A nanobody against the ParE protein of Duganella

The target is plasmid stabilization system protein ParE from Duganella sp. CF402: MVPSGNGAPAKLVIHWSPQAKQALSDTLLRIDQQDPRTSRLVLQRLERVLAVLAVRPELGTQVSRTGFRRFFIPKTGHYIDYRILGDEILISKWRRLTRRRKN

The starting nanobody is: QVQLVESGGGLVQAGDSLRLSCAASGRTSSIRSMGWFRQAPGKERERVASIIVLVGLTDYADSVKGRFTISRDNAKRTLYLQMNTLKPEDTAVYYCAAEDYSGNRYWGQGTQVTVSS

Predicted complex (target, then binder):
């Protein structure tokens, strides 16, 4: 047993909805067909975001719907939507950013 | 830097169930995926099932779909393979494998599963 987290802030458990899992799977399959190294990078960047959110779940931007938050996954062109359910986080969406002029 | 130890193999009869376990130790936080492979005498090692640790995405070889279930206990860092409706063709040494984010792969020592008719 690794002695970690006993004296630190509680980590929320991450769950993925079936829809979000499927969307991520489709993304990874498409990327793997072209370059497996890129799919590993996407997962690594996602892991880093989730590690932060597990401790600081409030960091995502509130979206217009009640209780949902959004977080951009750096350098992947994707974001996740999630909500906080007690000691858990439910990832409800994995989606590609659409190109839009922001200025 | 990752050690994998399989357990749960044995001799069973066709139609029986068996659950394999794989305990991971070492730098397990760097593991991207885990899986089960098997090798029967005179055959090449083949992938049976895999899971992407971060998300729990699973994939299965066609020959085991619907009969085998891969799962992982996140807290214990233990990988499982539930094998139902076993057939003599499932007889093999089963190996636990892990891959880290750099692409390095690690193997366990294997556990023998023998299914008699």

The site is mostly helical. The binder's CDR2 covers a hydrophobic surface that includes ParE Leu24, Leu43, Leu46, Leu50 and, from a strand, Trp16. CDR1 and CDR3 meet at ParE Arg40, which forms a salt bridge with binder Glu99. Numbering is sequential along each chain and follows no antibody scheme. Every structure here is a computed model, and every effect on binding is predicted from those models rather than measured.

1. With p.Leu54His + p.Ser102Ala, the modelled interaction gets much weaker. Binder Leu54 lies against ParE Leu46, Glu47 and Leu50, while Ser102 in CDR3 only grazes ParE Arg40. A polar ring may suit the leucine patch poorly, but the mutant cannot be placed reliably.

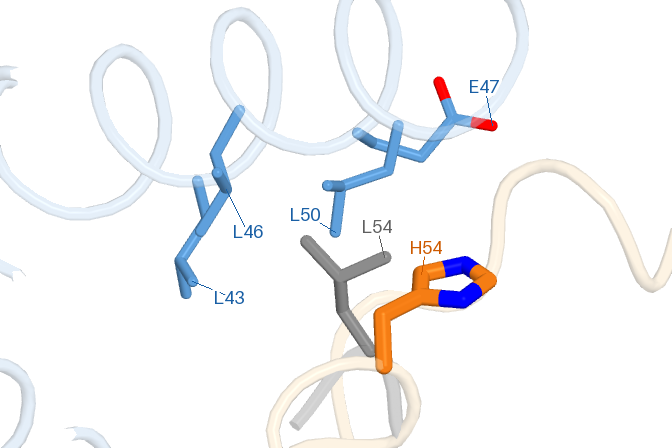
The p.Leu54His edit laid onto the earlier pose, with the old side chain gray, the new one orange, and ParE Leu43, Leu46, Glu47 and Leu50 blue. Here and below, any dashes link polar atoms that lie close in one sampled model; the description keeps to bonds found in a majority of the models.

2. The pair p.Leu54Ile + p.Leu57Phe is predicted to impair binding severely. Binder Leu57 originally rests on ParE Lys21, Leu24 and Ser25. Both edits stay hydrophobic, yet no dependable pose emerges, suggesting that shape also matters in CDR2.

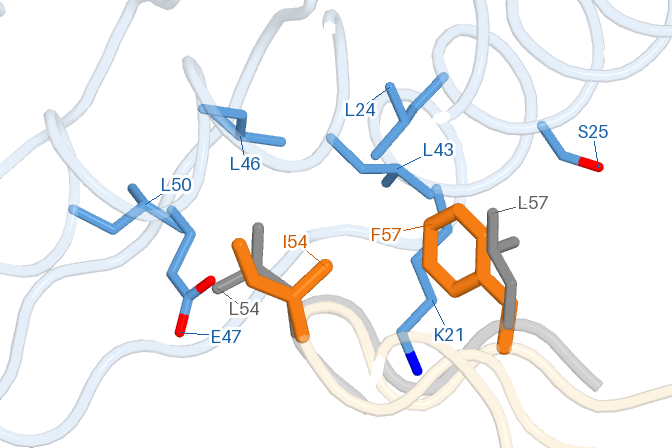
Edits p.Leu54Ile + p.Leu57Phe near ParE Lys21, Leu24, Ser25, Leu46, Glu47 and Leu50.

3. The mutant p.Arg32Tyr + p.Leu57Ile is predicted to stabilize the complex and becomes the baseline. Tyr32 keeps the contacts with ParE Arg40 and Leu43, and Ile57 those with ParE Lys21, Leu24 and Ser25. Removing a positive charge beside Arg40 could relieve repulsion, though either edit may be responsible.

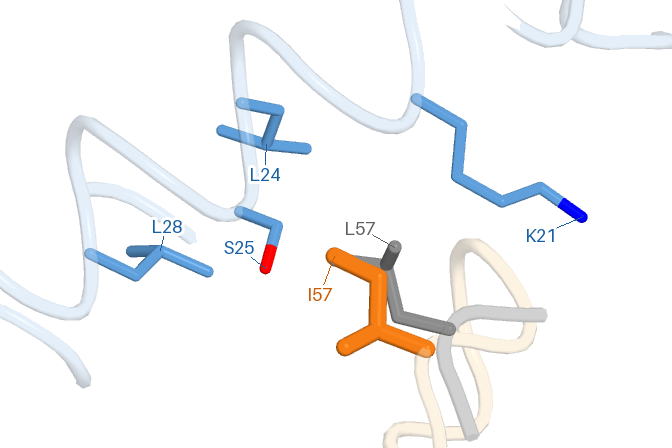
The p.Leu57Ile edit beside ParE Lys21, Leu24, Ser25 and Leu28.

4. Together, p.Leu54Gly + p.Tyr101Phe are expected to reduce affinity sharply. In the baseline, binder Tyr101 lies along ParE Leu43, Gln44 and Glu47, hydrogen-bonding to Glu47 and making a backbone hydrogen bond with ParE Arg40. Phenylalanine lacks the hydroxyl, and glycine removes the whole side chain at 54. Either loss could matter, but the pose is uncertain.

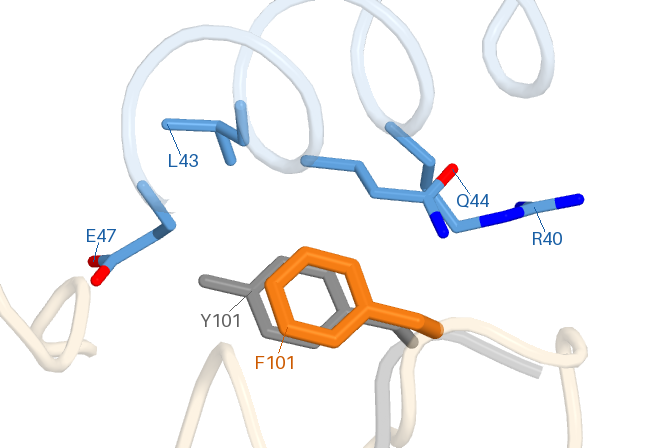
The p.Tyr101Phe edit with ParE Arg40, Leu43, Gln44 and Glu47.

5. The edits p.Ser30Gly + p.Ile31Val are predicted to improve binding, and both join the baseline. Neither CDR1 position touches ParE consistently before or after, so contacts do not explain the gain. An effect on loop conformation is possible.

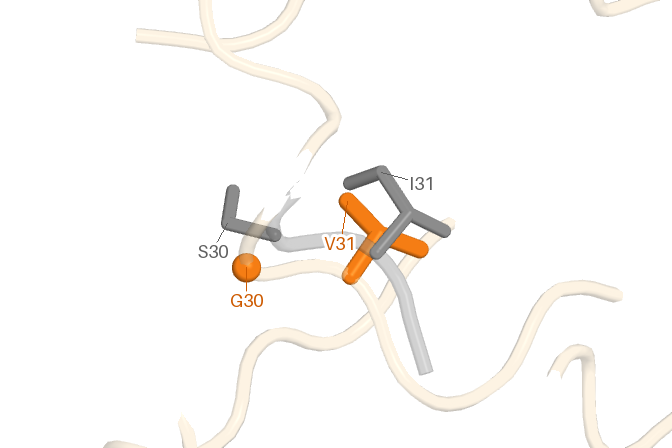
Edits p.Ser30Gly + p.Ile31Val, with no target residue close enough to draw.

6. The modelled interaction gets weaker with p.Leu54Val + p.Gly103Gln. The shorter Val54 retains ParE Glu47 but no longer reaches Leu46 or Leu50. Gln103 leans on ParE Arg40, which glycine only brushed, and that arginine loses both its salt bridge to binder Glu99 and its backbone hydrogen bond with binder Tyr101.

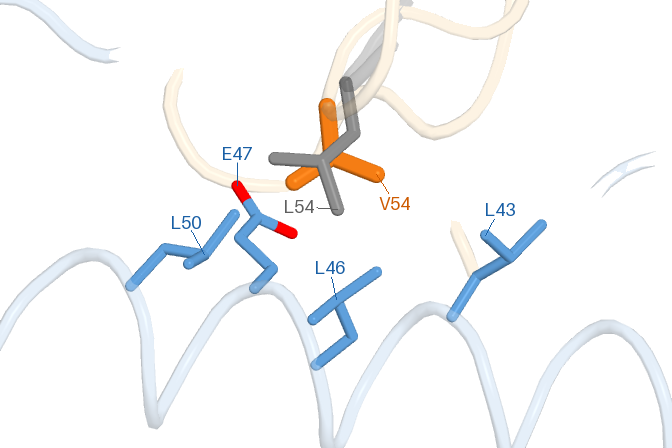
The p.Leu54Val edit facing ParE Leu43, Leu46, Glu47 and Leu50.

7. Combining p.Ser29Leu + p.Gly103Val is predicted to destabilize the complex greatly. Binder position 29 gives up a faint contact with ParE Glu47, while Val103 reaches ParE Pro36 and binder Leu54 picks up ParE Leu43. However, binder Tyr101 loses its hydrogen bonds to ParE Arg40 and Glu47, which probably outweighs the added packing.

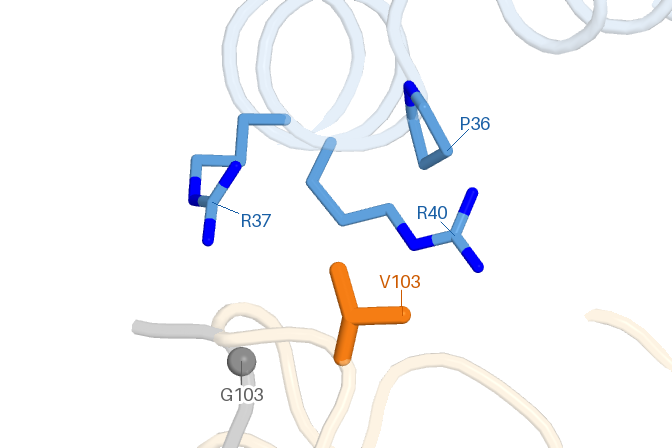
The p.Gly103Val edit near ParE Pro36, Arg37 and Arg40.

8. The mutant p.Ser29Gly + p.Tyr32Glu is expected to reduce affinity. An acid might seem a natural partner for ParE Arg40, but Glu32 touches only ParE Leu43, giving up the ring's packing on the arginine. Gly29 makes no lasting contact, and the hydrogen bond from binder Tyr101 to ParE Glu47 disappears.

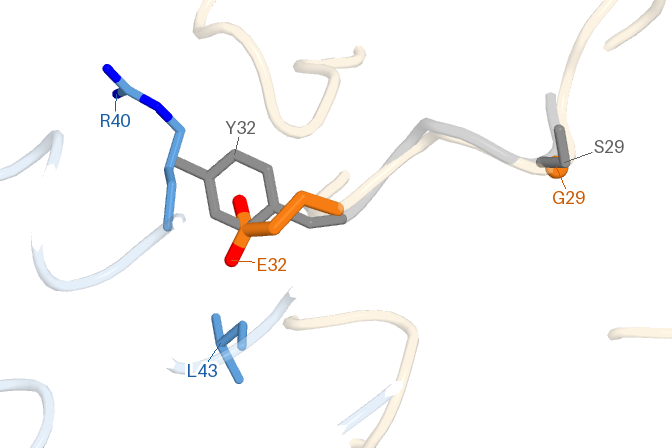
Edits p.Ser29Gly + p.Tyr32Glu with ParE Arg40 and Leu43.

9. On its own, p.Ser102Thr is predicted to impair binding. Serine and threonine both just skim ParE Arg40, so the contacts offer no explanation. Perhaps a β-branched residue sits less comfortably in this part of CDR3.

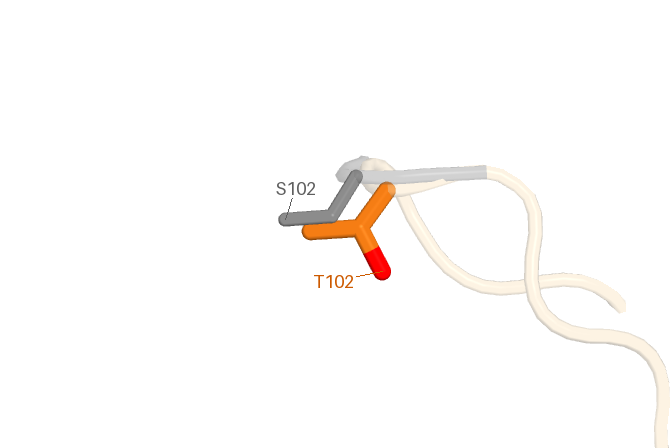
The p.Ser102Thr edit, with no target residue near enough to show.

10. For p.Val55Gln + p.Tyr101Asn, the modelled interaction gets far weaker. Binder Val55 normally nestles against ParE Trp16, Lys21 and Leu24. Polar amides are plausibly poor substitutes for both this nonpolar contact and the Tyr101 ring, although there is no trustworthy pose to inspect.

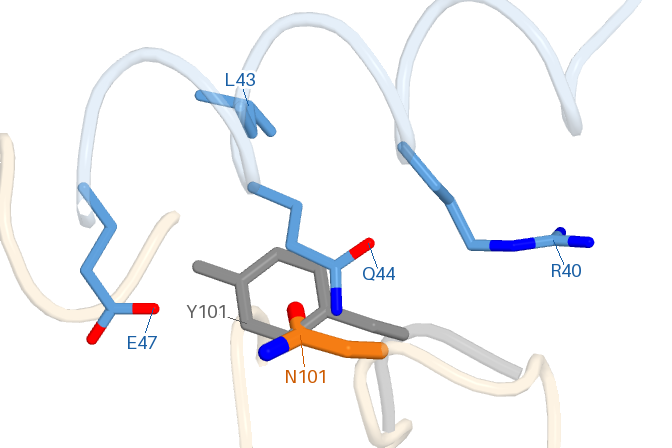
The p.Tyr101Asn edit laid onto the earlier pose, beside ParE Arg40, Leu43, Gln44 and Glu47.

11. The pair p.Tyr32Glu + p.Gly103Leu is predicted to destabilize the complex badly. This time Glu32 does form a salt bridge with ParE Arg40 while keeping ParE Leu43, and Leu103 presses on the same arginine. Binder Tyr101 loses its backbone hydrogen bond there, so new contacts with Arg40 seem not to compensate for disturbing the existing arrangement.

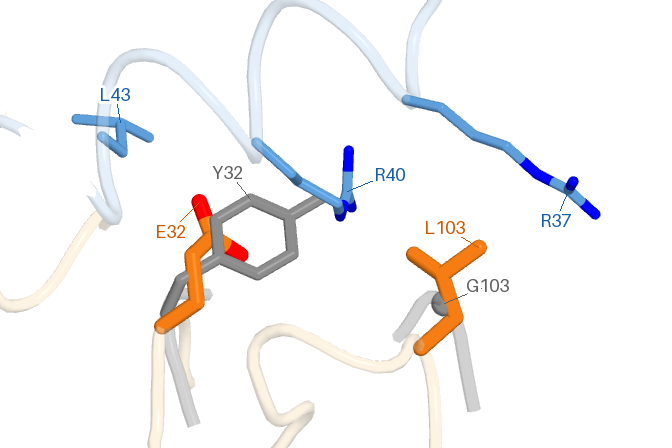
Edits p.Tyr32Glu + p.Gly103Leu around ParE Arg37, Arg40 and Leu43.

12. The single edit p.Leu54Arg is expected to reduce affinity. Arg54 gains a salt bridge with ParE Glu47 but abandons ParE Leu46 and Leu50. With no second edit to confuse matters, this suggests that covering the leucines is worth more than pairing with the acid.

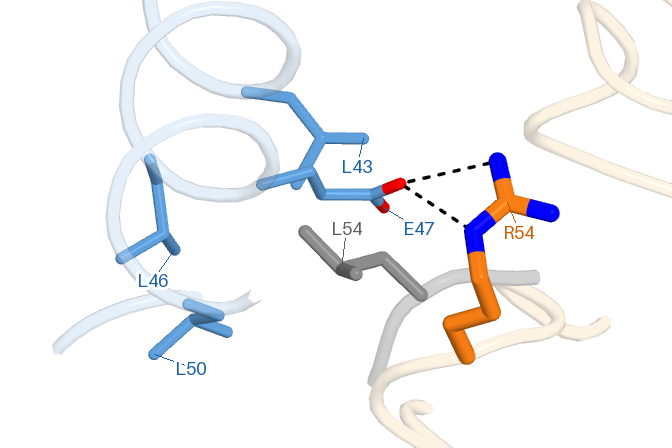
The p.Leu54Arg edit against ParE Leu43, Leu46, Glu47 and Leu50.

13. Introducing p.Tyr101Lys + p.Gly103Asp is predicted to impair binding drastically. On paper, these charges complement ParE Glu47 and Arg40, but the mutant finds no convincing pose. Losing the ring that lies on ParE Leu43 and Gln44, or the flexibility of binder Gly103, could account for it.

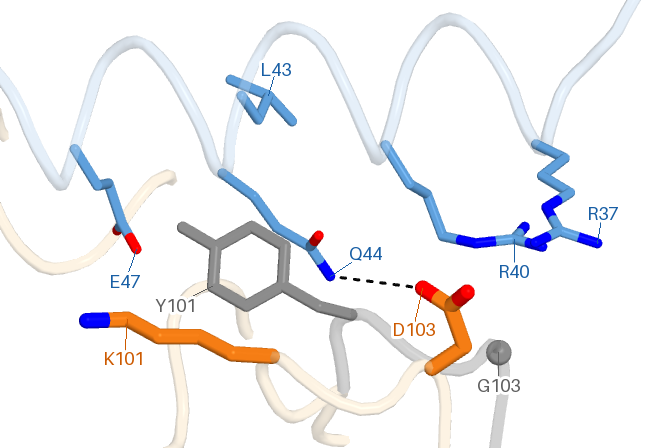
Edits p.Tyr101Lys + p.Gly103Asp with ParE Arg37, Arg40, Leu43, Gln44 and Glu47.

14. With p.Val55Leu alone, the modelled interaction gets much weaker. Valine fits against ParE Trp16, Lys21 and Leu24, whereas the leucine mutant has no well-defined placement. The likely reading is that this spot has little room for a longer side chain, or that the loop needs valine's β-branch.

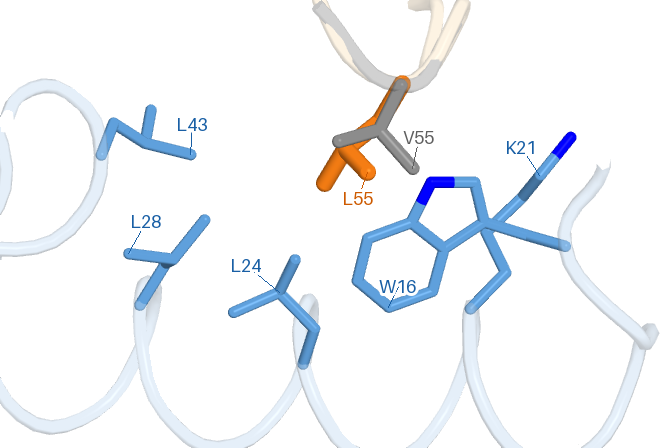
The p.Val55Leu edit among ParE Trp16, Lys21, Leu24, Leu28 and Leu43.

15. The edit p.Ser33Lys is expected to enhance affinity and is carried into the baseline. Neither serine nor lysine makes a persistent contact with ParE, so the cause is unclear. It might act indirectly, for instance by positioning its CDR1 neighbour Tyr32.

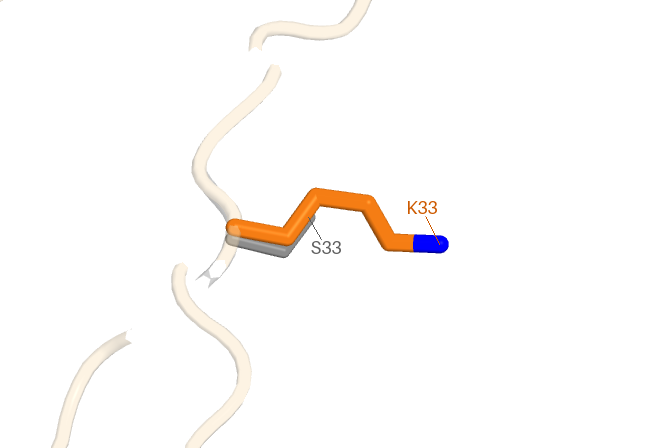
The p.Ser33Lys edit, with no target residue within drawing range.

16. The mutant p.Ser29Lys + p.Ile57Tyr is predicted to destabilize the complex. Lys29, like serine, hardly reaches ParE Glu47. Tyr57 keeps ParE Lys21 and Ser25 and adds a hydrogen bond to the latter, but loses ParE Leu24. This may be another poor exchange of hydrophobic packing for a polar bond.

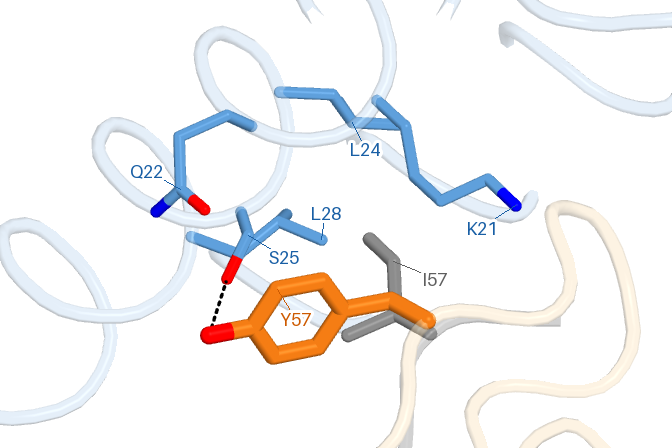
The p.Ile57Tyr edit beside ParE Lys21, Gln22, Leu24, Ser25 and Leu28.

17. Pairing p.Leu54Arg + p.Gly103Asp is expected to reduce affinity. Both form salt bridges, Arg54 with ParE Glu47 and Asp103 with ParE Arg40. Yet position 54 again leaves the target's leucines, and binder Glu99 loses its own bridge to Arg40, so the new acid appears merely to displace the old one.

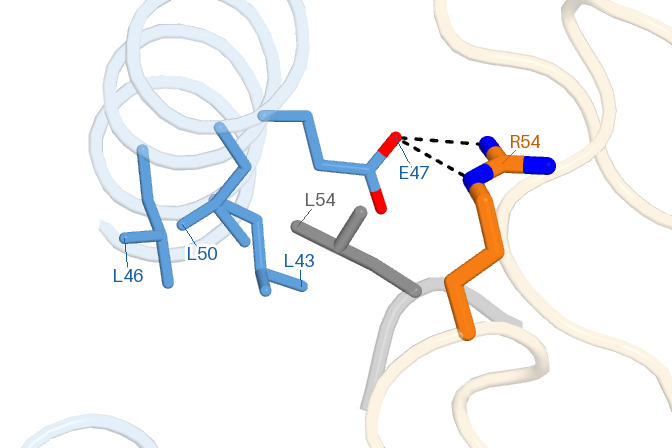
The p.Leu54Arg edit near ParE Leu43, Leu46, Glu47 and Leu50.

18. The modelled interaction gets far weaker with p.Ile52Trp + p.Ile57Leu. Trp52 keeps isoleucine's contact with ParE Leu43 and adds ParE Leu29, while Leu57 holds only ParE Ser25, losing Lys21 and Leu24. Leucine reaches both in the starting design, so the bulky indole may be levering CDR2 away.

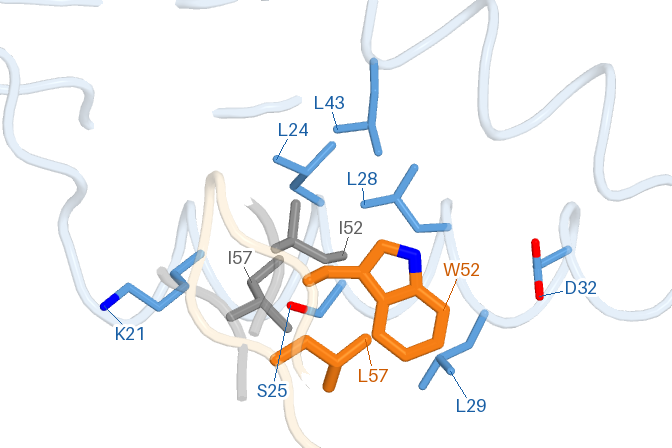
Edits p.Ile52Trp + p.Ile57Leu with ParE Lys21, Leu24, Ser25, Leu29 and Leu43.

19. The combination p.Ser29Ala + p.Tyr101Gly is predicted to impair binding severely. Ala29 loses only a marginal touch on ParE Glu47. Gly101 preserves the backbone hydrogen bond with ParE Arg40, but the packing on ParE Leu43, Gln44 and Glu47 goes, along with the hydrogen bond to Glu47. The missing tyrosine side chain is the likelier cause.

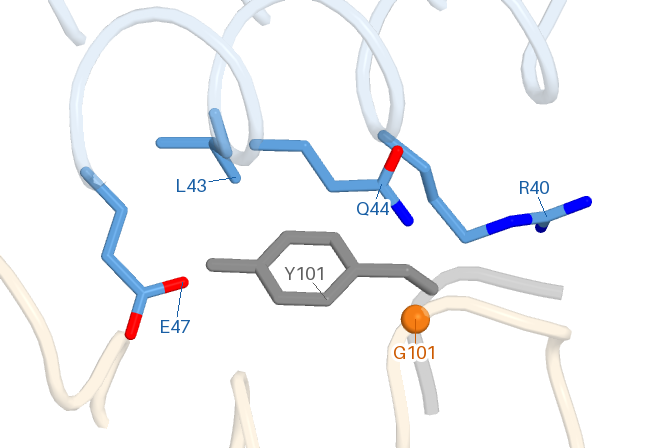
The p.Tyr101Gly edit facing ParE Arg40, Leu43, Gln44 and Glu47.

The best design is the baseline reached with mutant 15, carrying p.Ser30Gly + p.Ile31Val + p.Arg32Tyr + p.Ser33Lys + p.Leu57Ile. Its interface is modelled with confidence, and it is predicted to bind far better than the starting nanobody.

Its sequence is: QVQLVESGGGLVQAGDSLRLSCAASGRTSGVYKMGWFRQAPGKERERVASIIVLVGITDYADSVKGRFTISRDNAKRTLYLQMNTLKPEDTAVYYCAAEDYSGNRYWGQGTQVTVSS

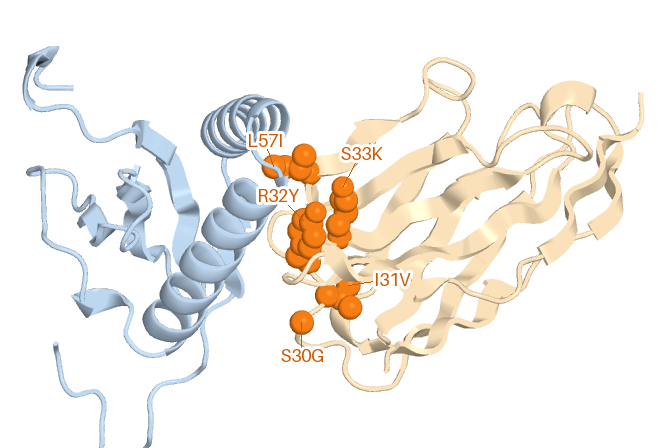
The final complex, with ParE pale blue, the nanobody pale orange, and side chains that differ from the start as orange spheres.

Against this target, the predictions favor closely fitted aliphatic side chains in CDR2: Ile52 on ParE Leu43, Leu54 on ParE Leu46 and Leu50, Val55 on ParE Trp16 and Leu24, and Ile57 on ParE Lys21, Leu24 and Ser25. Around ParE Arg40, they favor a binder with an uncharged ring at 32, an acid at 99 and tyrosine at 101, which also covers ParE Leu43 and hydrogen-bonds to ParE Glu47. Binder Gly30, Val31 and Lys33 are preferred without steady contacts of their own.

They disfavor extra bulk at binder positions 55 and 102, and probably 52, as well as trading hydrophobic packing for salt bridges or hydrogen bonds. Binder Gly103 looks best left alone: although it is never edited singly, every replacement with a reliable pose comes with a lost bond between ParE Arg40 and binder Glu99 or Tyr101.